The target was a fungal glutathione peroxidase: MAAKQAAEKFISEHAIAIFSKSYCPYCARAKGVISSLKIDQSKVGVLELDENQDGSSIQGYLGEKTGQRTVPNIFISGKHLGGCDDLLKAQSSGELEKLVASL

The starting binder was a 122-residue nanobody: QVQLQESGGGLVQPGGSLRLSCAASGFTSSADVLSWVRQAPGEGREWVSYIMEEINYIYYARSVKGRFTIARDNVKNTLYLLMDSLKSDDTAVYYCARLNLSLLGGRRTEHWGQGTQVTVSS

This is the structural model for those sequences.
């Protein structure tokens, strides 16, 4: 309940929402891809689950919501994009550029 | 087939230094993340340091920052961990790991070495 509200609020408040763990190399890669985009970076939110008291509960909720229990867990414009693999696929195909064109 | 072989571990006194090496065989690319991960007795694995060349990023765990230095030799295909000012808390098995985060037509892969023991004791 608190975890659902926190996750949904975070997703809604950011054009790009990244649920992350601060030590994870996959999360670092994803953040690097997002930071390279020519967008207003203030619209990007990163929630470090390992530094948040409710982090494991939020991760569990995201697993229920999306079917993905892993980090990074990425949302663009409120829609689930996926993890690091999904972000890299979207980047290489040109789809990521389209998804962020209005941002 | 990628194979990773660590070396350079051993017994050292507190304040001492060691240089770990990880020889990689097989193909590597700029999309690979080369890392050191350690596991102390009875503990989970901890990312110590890694290099992510595609974004010019080097990670160090807070517990080792300022004392350890990661370095990559792309000609020799070798990853190093230079460890200075060693403490008893650094006692662990140190693993070299290669993560492929660029998945052209494939999926993520992880390759791990067998580990090298570092023991810091007086």
């Amino acid at each position: 309940m608190a975890a659902k509200q926190a996750a949904e609020k975070f997703i809604s408040e950011h054009a790009i929402a990244i649920f992350s763990k601060s030590y994870c190399p996959y999360c670092a890669r994803a953040k690097g891809v997002i930071s390279s985009l020519k967008i207003d970076q203030s619209k990007v939110g990163v929630l470090e689950l390992d530094e948040n008291q409710d982090g494991s509960s939020i991760q569990g909720y995201l697993g229920e919501k999306t079917g993905q229990r892993t980090v990074p867990n990425i949302f663009i414009s409120g829609k689930h994009l996926g993890g690091c693999d999904d972000l890299l696929k979207a980047q290489s195909s040109g789809e990521l550029e389209k998804l962020v064109a209005s941002l | 087939q990628v194979q990773l072989q660590e070396s350079g571990g051993g017994l050292v006194q507190p304040g001492g230094s060691l240089r770990l090496s990880c020889a990689a065989s097989g193909f590597t690319s700029s999309a690979d993340v080369l890392s050191w991960v350690r596991q102390a007795p009875g503990e989970g694995r901890e990312w110590v340091s890694y290099i992510m060349e595609e974004i010019n990023y080097i990670y160090y765990a807070r517990s080792v920052k300022g004392r350890f230095t990661i370095a990559r030799d792309n000609v020799k295909n070798t990853l190093y961990l230079l460890m200075d000012s060693l403490k008893s808390d650094d006692t662990a098995v140190y693993y070299c790991a290669r993560l492929n985060l660029s998945l052209l037509g494939g999926r993520r892969t992880e390759h791990w070495g067998q580990g090298t023991q570092v023991t810091v004791s007086s």

Every structure and binding outcome here is a model prediction, and none is an experimental finding. Residues are numbered sequentially along each chain, without an antibody numbering scheme.

The site centred on the target's helical residues Pro25, Tyr26, Ala28 and Arg29, along with Tyr23 in a loop and Asp85 in another helical stretch. The nanobody's CDR2 covered Tyr23, Pro25, Ala28 and Arg29, with framework Trp47 also against Tyr23 and Pro25. CDR3 gathered around Tyr26 and reached Asp85. This design was the first reference, the best so far, on which changes were made and against which they were judged.

Round 1 tried Tyr50Met in CDR2, and predicted binding trailed that of the reference. The binder's Tyr50 had rested against target Pro25 and Ala28. The variant could not be placed confidently, but a flexible methionine may be a poor substitute for a flat ring against proline.

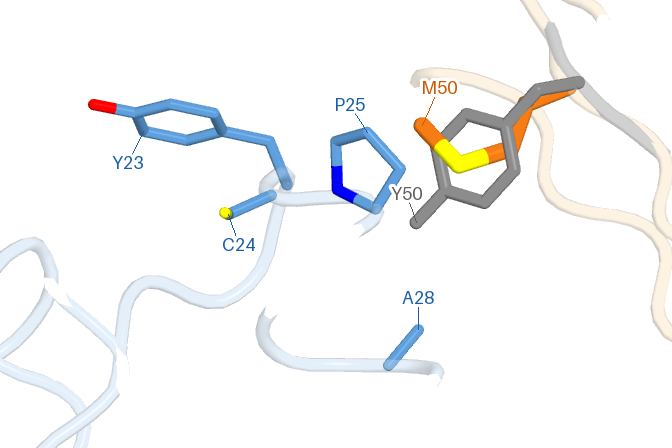
Tyr50Met laid onto the earlier pose near target Tyr23, Cys24, Pro25 and Ala28, with the old side chain gray, the new one orange and target residues blue. Each close-up shows one of several predicted models, with close polar atoms joined by dashes; the text follows the consensus of the predictions, so the two can differ.

Round 2 made Tyr50Phe/Leu99His, and in silico, affinity declined sharply. Phenylalanine kept the ring but dropped the hydroxyl, while histidine put a polar group where CDR3's Leu99 had met target Pro25 and Tyr26. No reliable structure emerged, and either change could have been responsible.

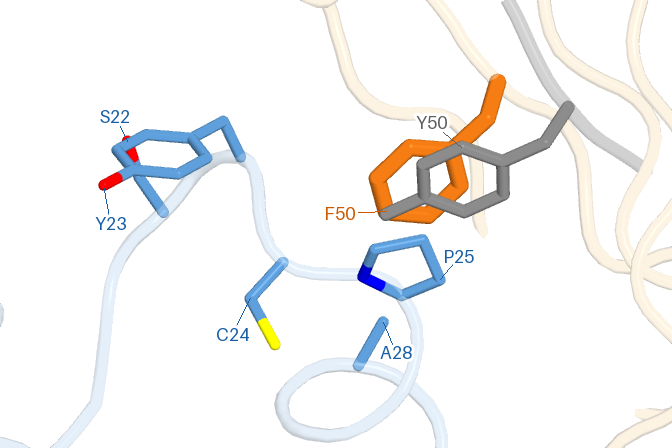
Tyr50Phe with target Ser22, Tyr23, Cys24, Pro25 and Ala28.

Round 3 tested Tyr50Phe/Ile55His, and the affinity prediction was a decline from the reference. The binder's Ile55 had only grazed target Ala28, Arg29 and Gly32, and the variant's placement was uncertain. Another loss involving phenylalanine hinted that the hydroxyl mattered, although Tyr50Phe was not tested alone.

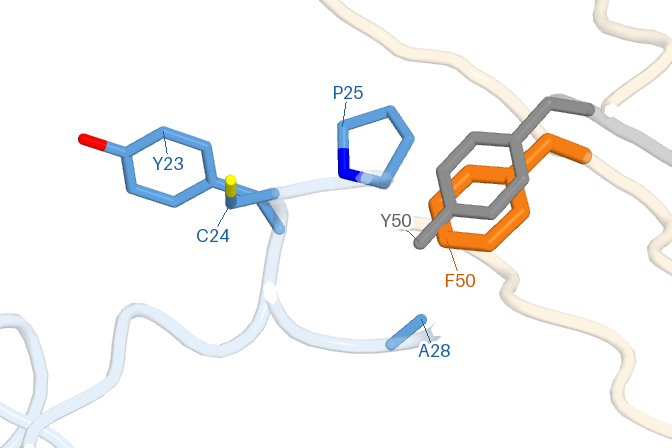
Tyr50Phe with target Tyr23, Cys24, Pro25 and Ala28.

For Tyr59Ser/Arg108Tyr, in round 4, modelled binding was lower. The binder's Tyr59 had leaned on target Tyr23, while its Arg108 had lain against Tyr26 and formed a salt bridge with Asp85. Losing either the ring or the charge might have hurt, and there was no trustworthy pose to consult.

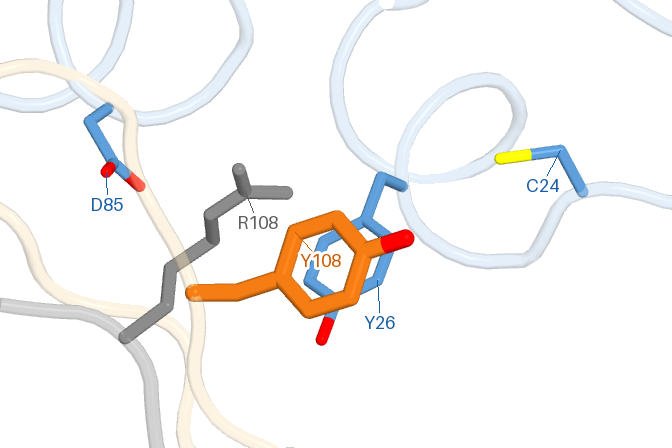
Arg108Tyr laid onto the earlier pose, with target Cys24, Tyr26 and Asp85.

Round 5 brought Tyr59Val/Leu101Ala, whose predicted binding fell far behind the reference. Both side chains shrank, one facing target Tyr23 and the other Tyr26 and Arg29. The new contacts could not be established, but lost nonpolar surface is a plausible cause.

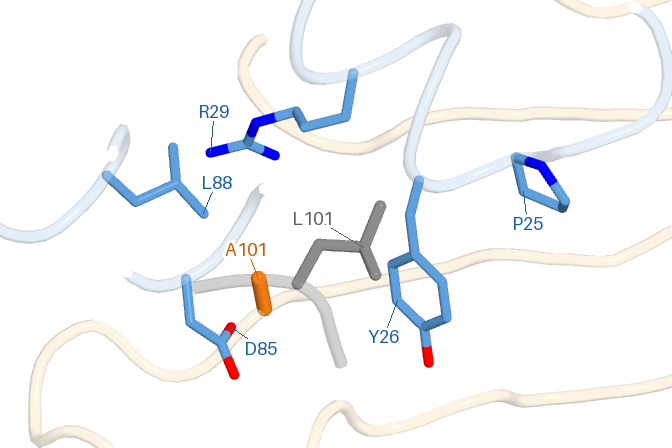
Leu101Ala with target Pro25, Tyr26, Arg29, Asp85 and Leu88.

Round 6 tried Arg108Gly, and computed affinity was on par with the reference, which stayed in place. Glycine gave up the salt bridge to target Asp85 and only brushed Tyr26, and the binder's Leu99 also lost its packing against Tyr26. The arginine apparently added little overall, perhaps because an ion pair must repay the cost of shedding water.

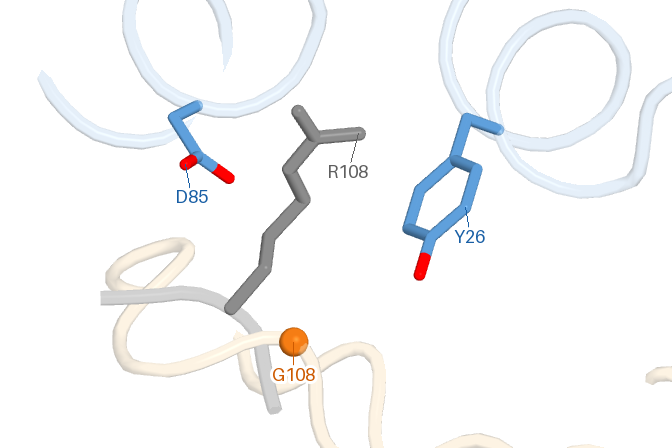
Arg108Gly with target Tyr26 and Asp85.

Round 7 tested Tyr59Met, and the forecast was a drop in affinity. The binder lost the ring that had met target Tyr23, and no dependable pose was found. This single change suggested that the position prefers an aromatic side chain, consistent with the paired serine and valine results.

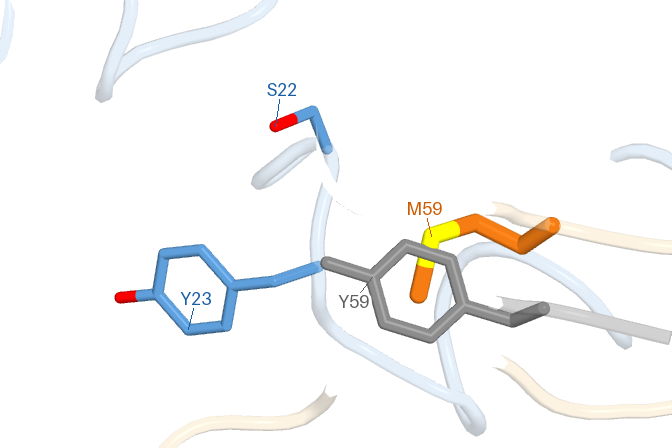
Tyr59Met with target Ser22 and Tyr23.

For Tyr50Lys/Tyr57Leu, in round 8, expected binding was much lower. Both binder tyrosines had touched target Ala28, and Tyr50 also covered Pro25. The complex was too uncertain to interpret, but removing both rings and adding a charge probably suited this nonpolar patch poorly.

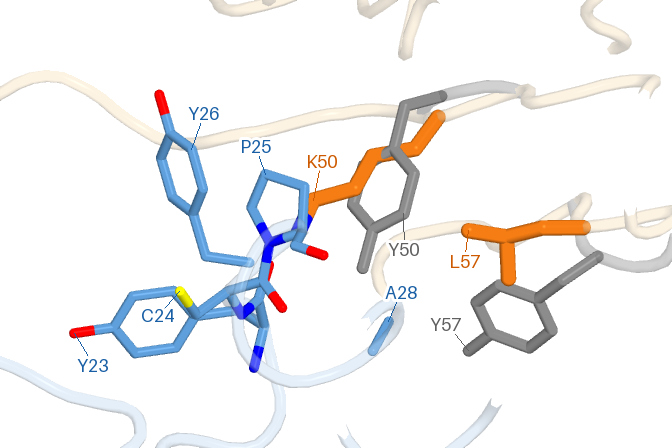
Tyr50Lys/Tyr57Leu laid onto the earlier pose, with target Tyr23, Cys24, Pro25, Tyr26 and Ala28.

Round 9 made Leu103Val/Arg108Pro in CDR3, and predicted binding surpassed that of the reference. The binder's Leu103 had hardly reached target Asp85, whereas Val103 settled against Leu88 and Ser92. Pro108 kept the contact with Tyr26 without the salt bridge. New hydrophobic packing or a stiffer loop could explain the gain, and the pair became the new reference.

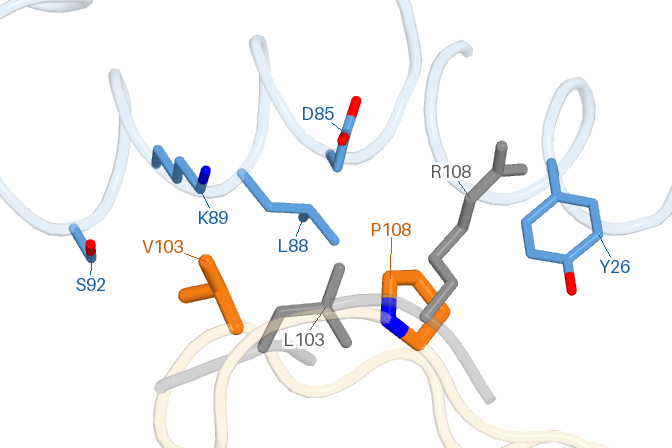
Leu103Val/Arg108Pro with target Tyr26, Asp85, Leu88, Lys89 and Ser92.

Round 10 tried Met52Ser/Gly105Asp, and in silico, affinity fell steeply. The binder's Met52 had spanned target Pro25, Ala28 and Arg29, while Gly105 had no lasting contact. Serine may have removed packing without replacing it, or aspartate may have disturbed CDR3, but no convincing structure was available to tell.

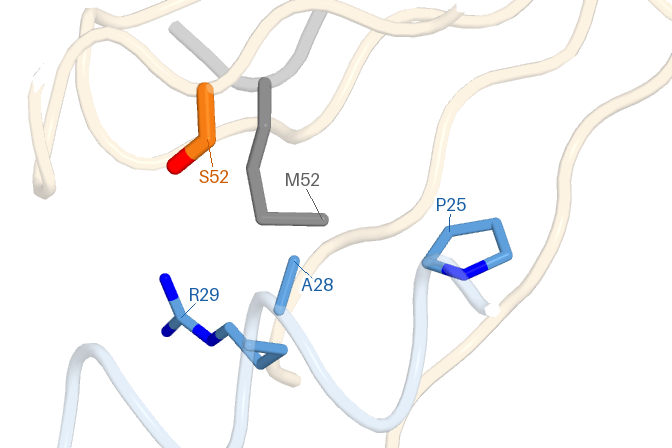
Met52Ser with target Pro25, Ala28 and Arg29.

Round 11 tested Glu54Trp/Glu110Ile, and the affinity prediction was a large decline. The binder's Glu54 had formed a salt bridge with target Arg29, and Glu110 a hydrogen bond with Tyr26. Neither replacement offers a carboxylate, a likely reason for the loss, though the variant's pose was unresolved.

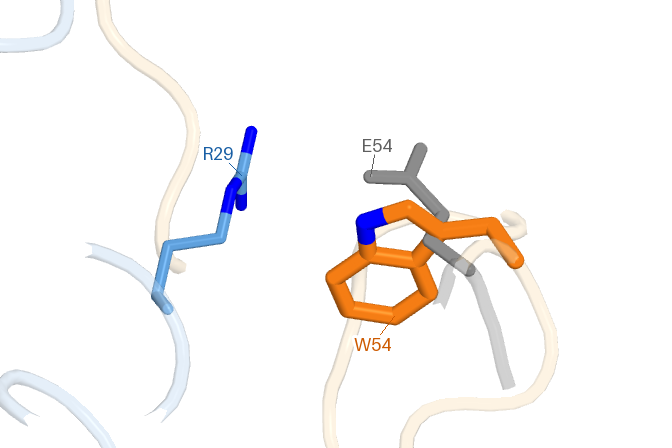
Glu54Trp with target Arg29.

For Leu101Asp, in round 12, modelled binding was far lower. The binder's Leu101 had nestled against target Tyr26 and Arg29, and the variant found no clear placement. Even beside a positive arginine, this position seemed to need hydrophobic bulk, as the alanine in round 5 had also hinted.

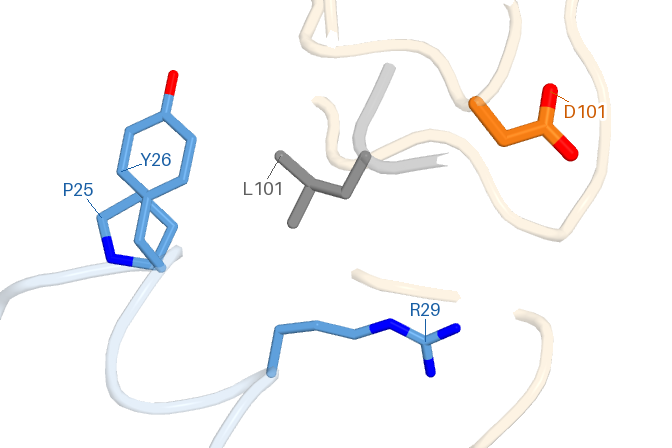
Leu101Asp laid onto the earlier pose, with target Pro25, Tyr26 and Arg29.

Round 13 made Val103Leu/Pro108Val, and predicted binding exceeded that of the reference. The restored Leu103 now met target Leu88 and Lys89. Val108 lay against Tyr26 and Asp85 and made a backbone hydrogen bond to Asp85, plausibly through the amide hydrogen that proline lacks. This became the reference. It differed from the start only by Arg108Val, so the net gain so far belonged to that change.

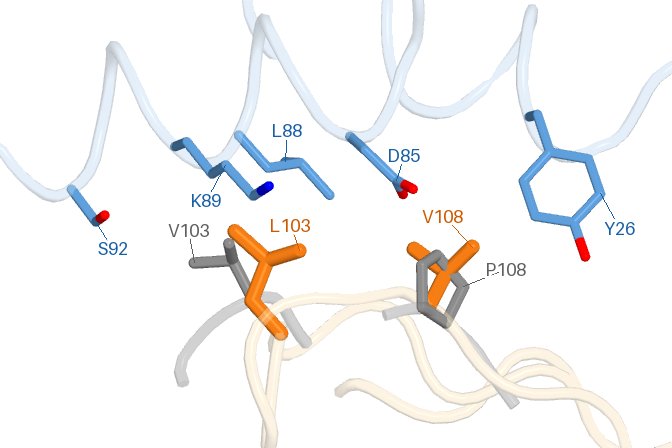
Val103Leu/Pro108Val with target Tyr26, Asp85, Leu88, Lys89 and Ser92.

Round 14 tried Tyr50Arg, and computed affinity dropped far below the reference. By now the binder's Tyr50 was hydrogen bonded to the backbone of target Tyr23 and Cys24 while covering Pro25. Arginine yielded no reliable pose. It can donate hydrogen bonds, but probably could not reproduce the fit of a neutral ring tipped with a hydroxyl.

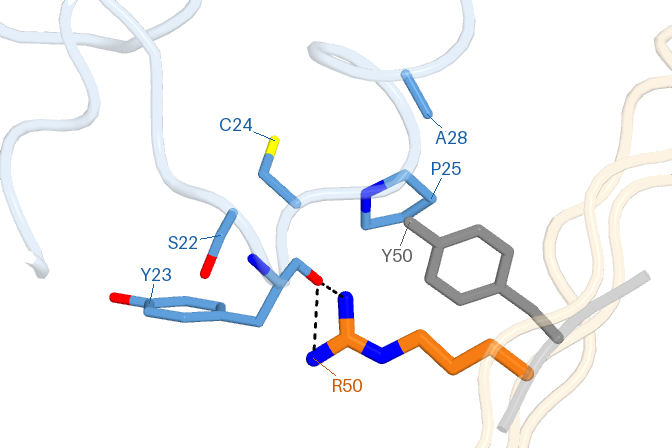
Tyr50Arg with target Ser22, Tyr23, Cys24, Pro25 and Ala28.

Round 15 tested Met52Phe/Val108Arg, and the forecast was a steep loss of affinity. Phe52 touched only target Arg29, and Arg108 only Tyr26. The binder's Val33 and Leu101 gained contact with Pro25, and its Ile55 with Ala28, but Leu99 came away from Pro25 and Tyr26, and Tyr50 lost its bond to Tyr23. The bulkier pair seemed to shift the centre of the interface.

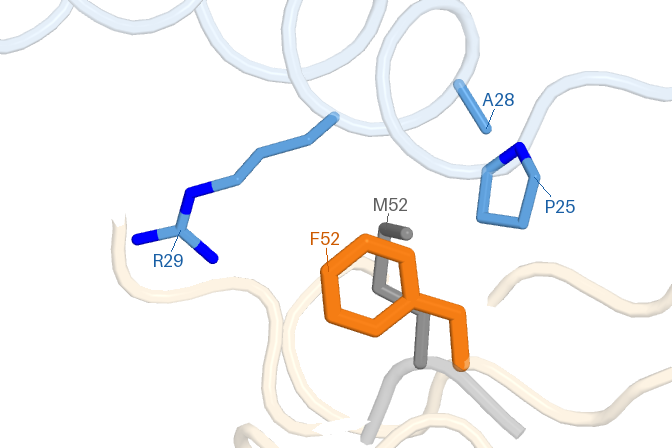
Met52Phe with target Pro25, Ala28 and Arg29.

For Met52Asp, in round 16, predicted binding was much higher. Asp52 traded methionine's broad packing for a salt bridge with target Arg29, taking over from the binder's Glu54, which now simply rested against that arginine. The binder's Ala31 gained a backbone hydrogen bond to Arg29, and Tyr50 closed onto Cys24. A short acidic side chain may have held the arginine where its neighbours could engage it too. The change was carried forward.

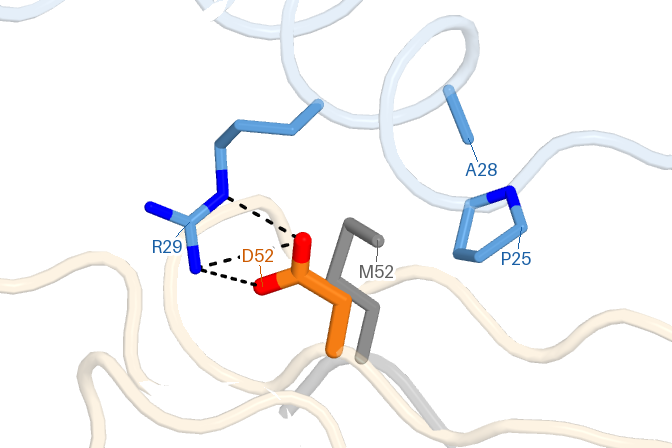
Met52Asp with target Pro25, Ala28 and Arg29.

Round 17 made Asp52Phe/Val108Pro, and modelled binding lagged far behind the reference. Phe52 lay against target Arg29 and the salt bridge returned to Glu54, while Ala31's bond to Arg29 and Tyr50's hold on Cys24 disappeared. Pro108 still touched Tyr26 and Asp85, so the contacts pointed toward position 52, without isolating it.

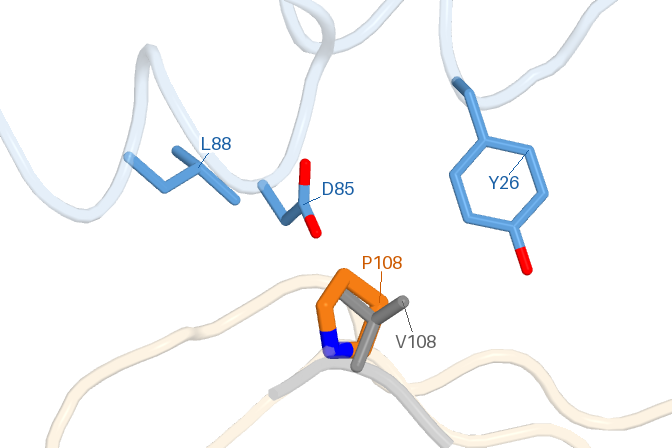
Val108Pro with target Tyr26, Asp85 and Leu88.

Round 18 tried Ser30Gly in CDR1, and in silico, affinity was about level with the reference. The binder's Ser30 had only skimmed target Arg29, and glycine made no stable contact, so there was apparently little to lose. The change was not kept.

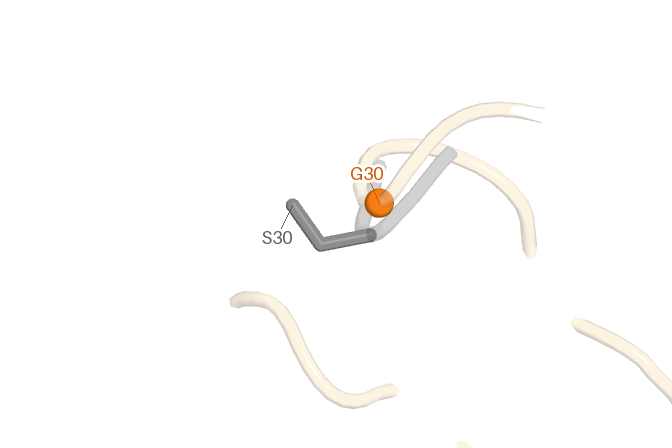
Ser30Gly, with no target residue close enough to be drawn.

The best design came from round 16, carried Met52Asp/Arg108Val relative to the start, and was predicted to bind far better than the starting nanobody: QVQLQESGGGLVQPGGSLRLSCAASGFTSSADVLSWVRQAPGEGREWVSYIDEEINYIYYARSVKGRFTIARDNVKNTLYLLMDSLKSDDTAVYYCARLNLSLLGGRVTEHWGQGTQVTVSS

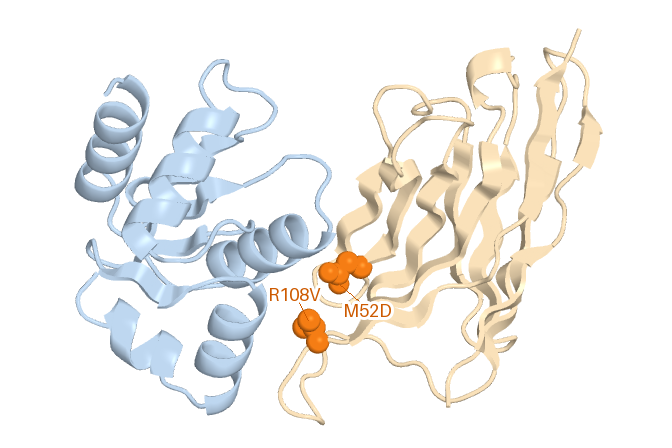
The whole final complex, with the target pale blue, the binder pale orange and the changed side chains, Asp52 and Val108, as orange spheres.

The predictions favored a binder that surrounded the target's Arg29 and covered the nonpolar surface beside it. That meant a short acid at binder position 52, tyrosine at 50 for Pro25 and the neighbouring backbone, and an aromatic ring at 59 for Tyr23. In CDR3, they favored hydrophobic leucine at 101 and compact valine at 108, both against target Tyr26. The binder's Leu99 and Glu110 also held that tyrosine, and Leu103 reached Leu88 and Lys89, although these positions were changed only in pairs.

The predictions argued against replacing binder Tyr50 or Tyr59, putting an acid at 101 and, less conclusively, placing a bulky ring at 52. Being near the target's Arg29 was not enough to make a negative charge useful: aspartate greatly raised predicted binding at position 52 and greatly lowered it at 101.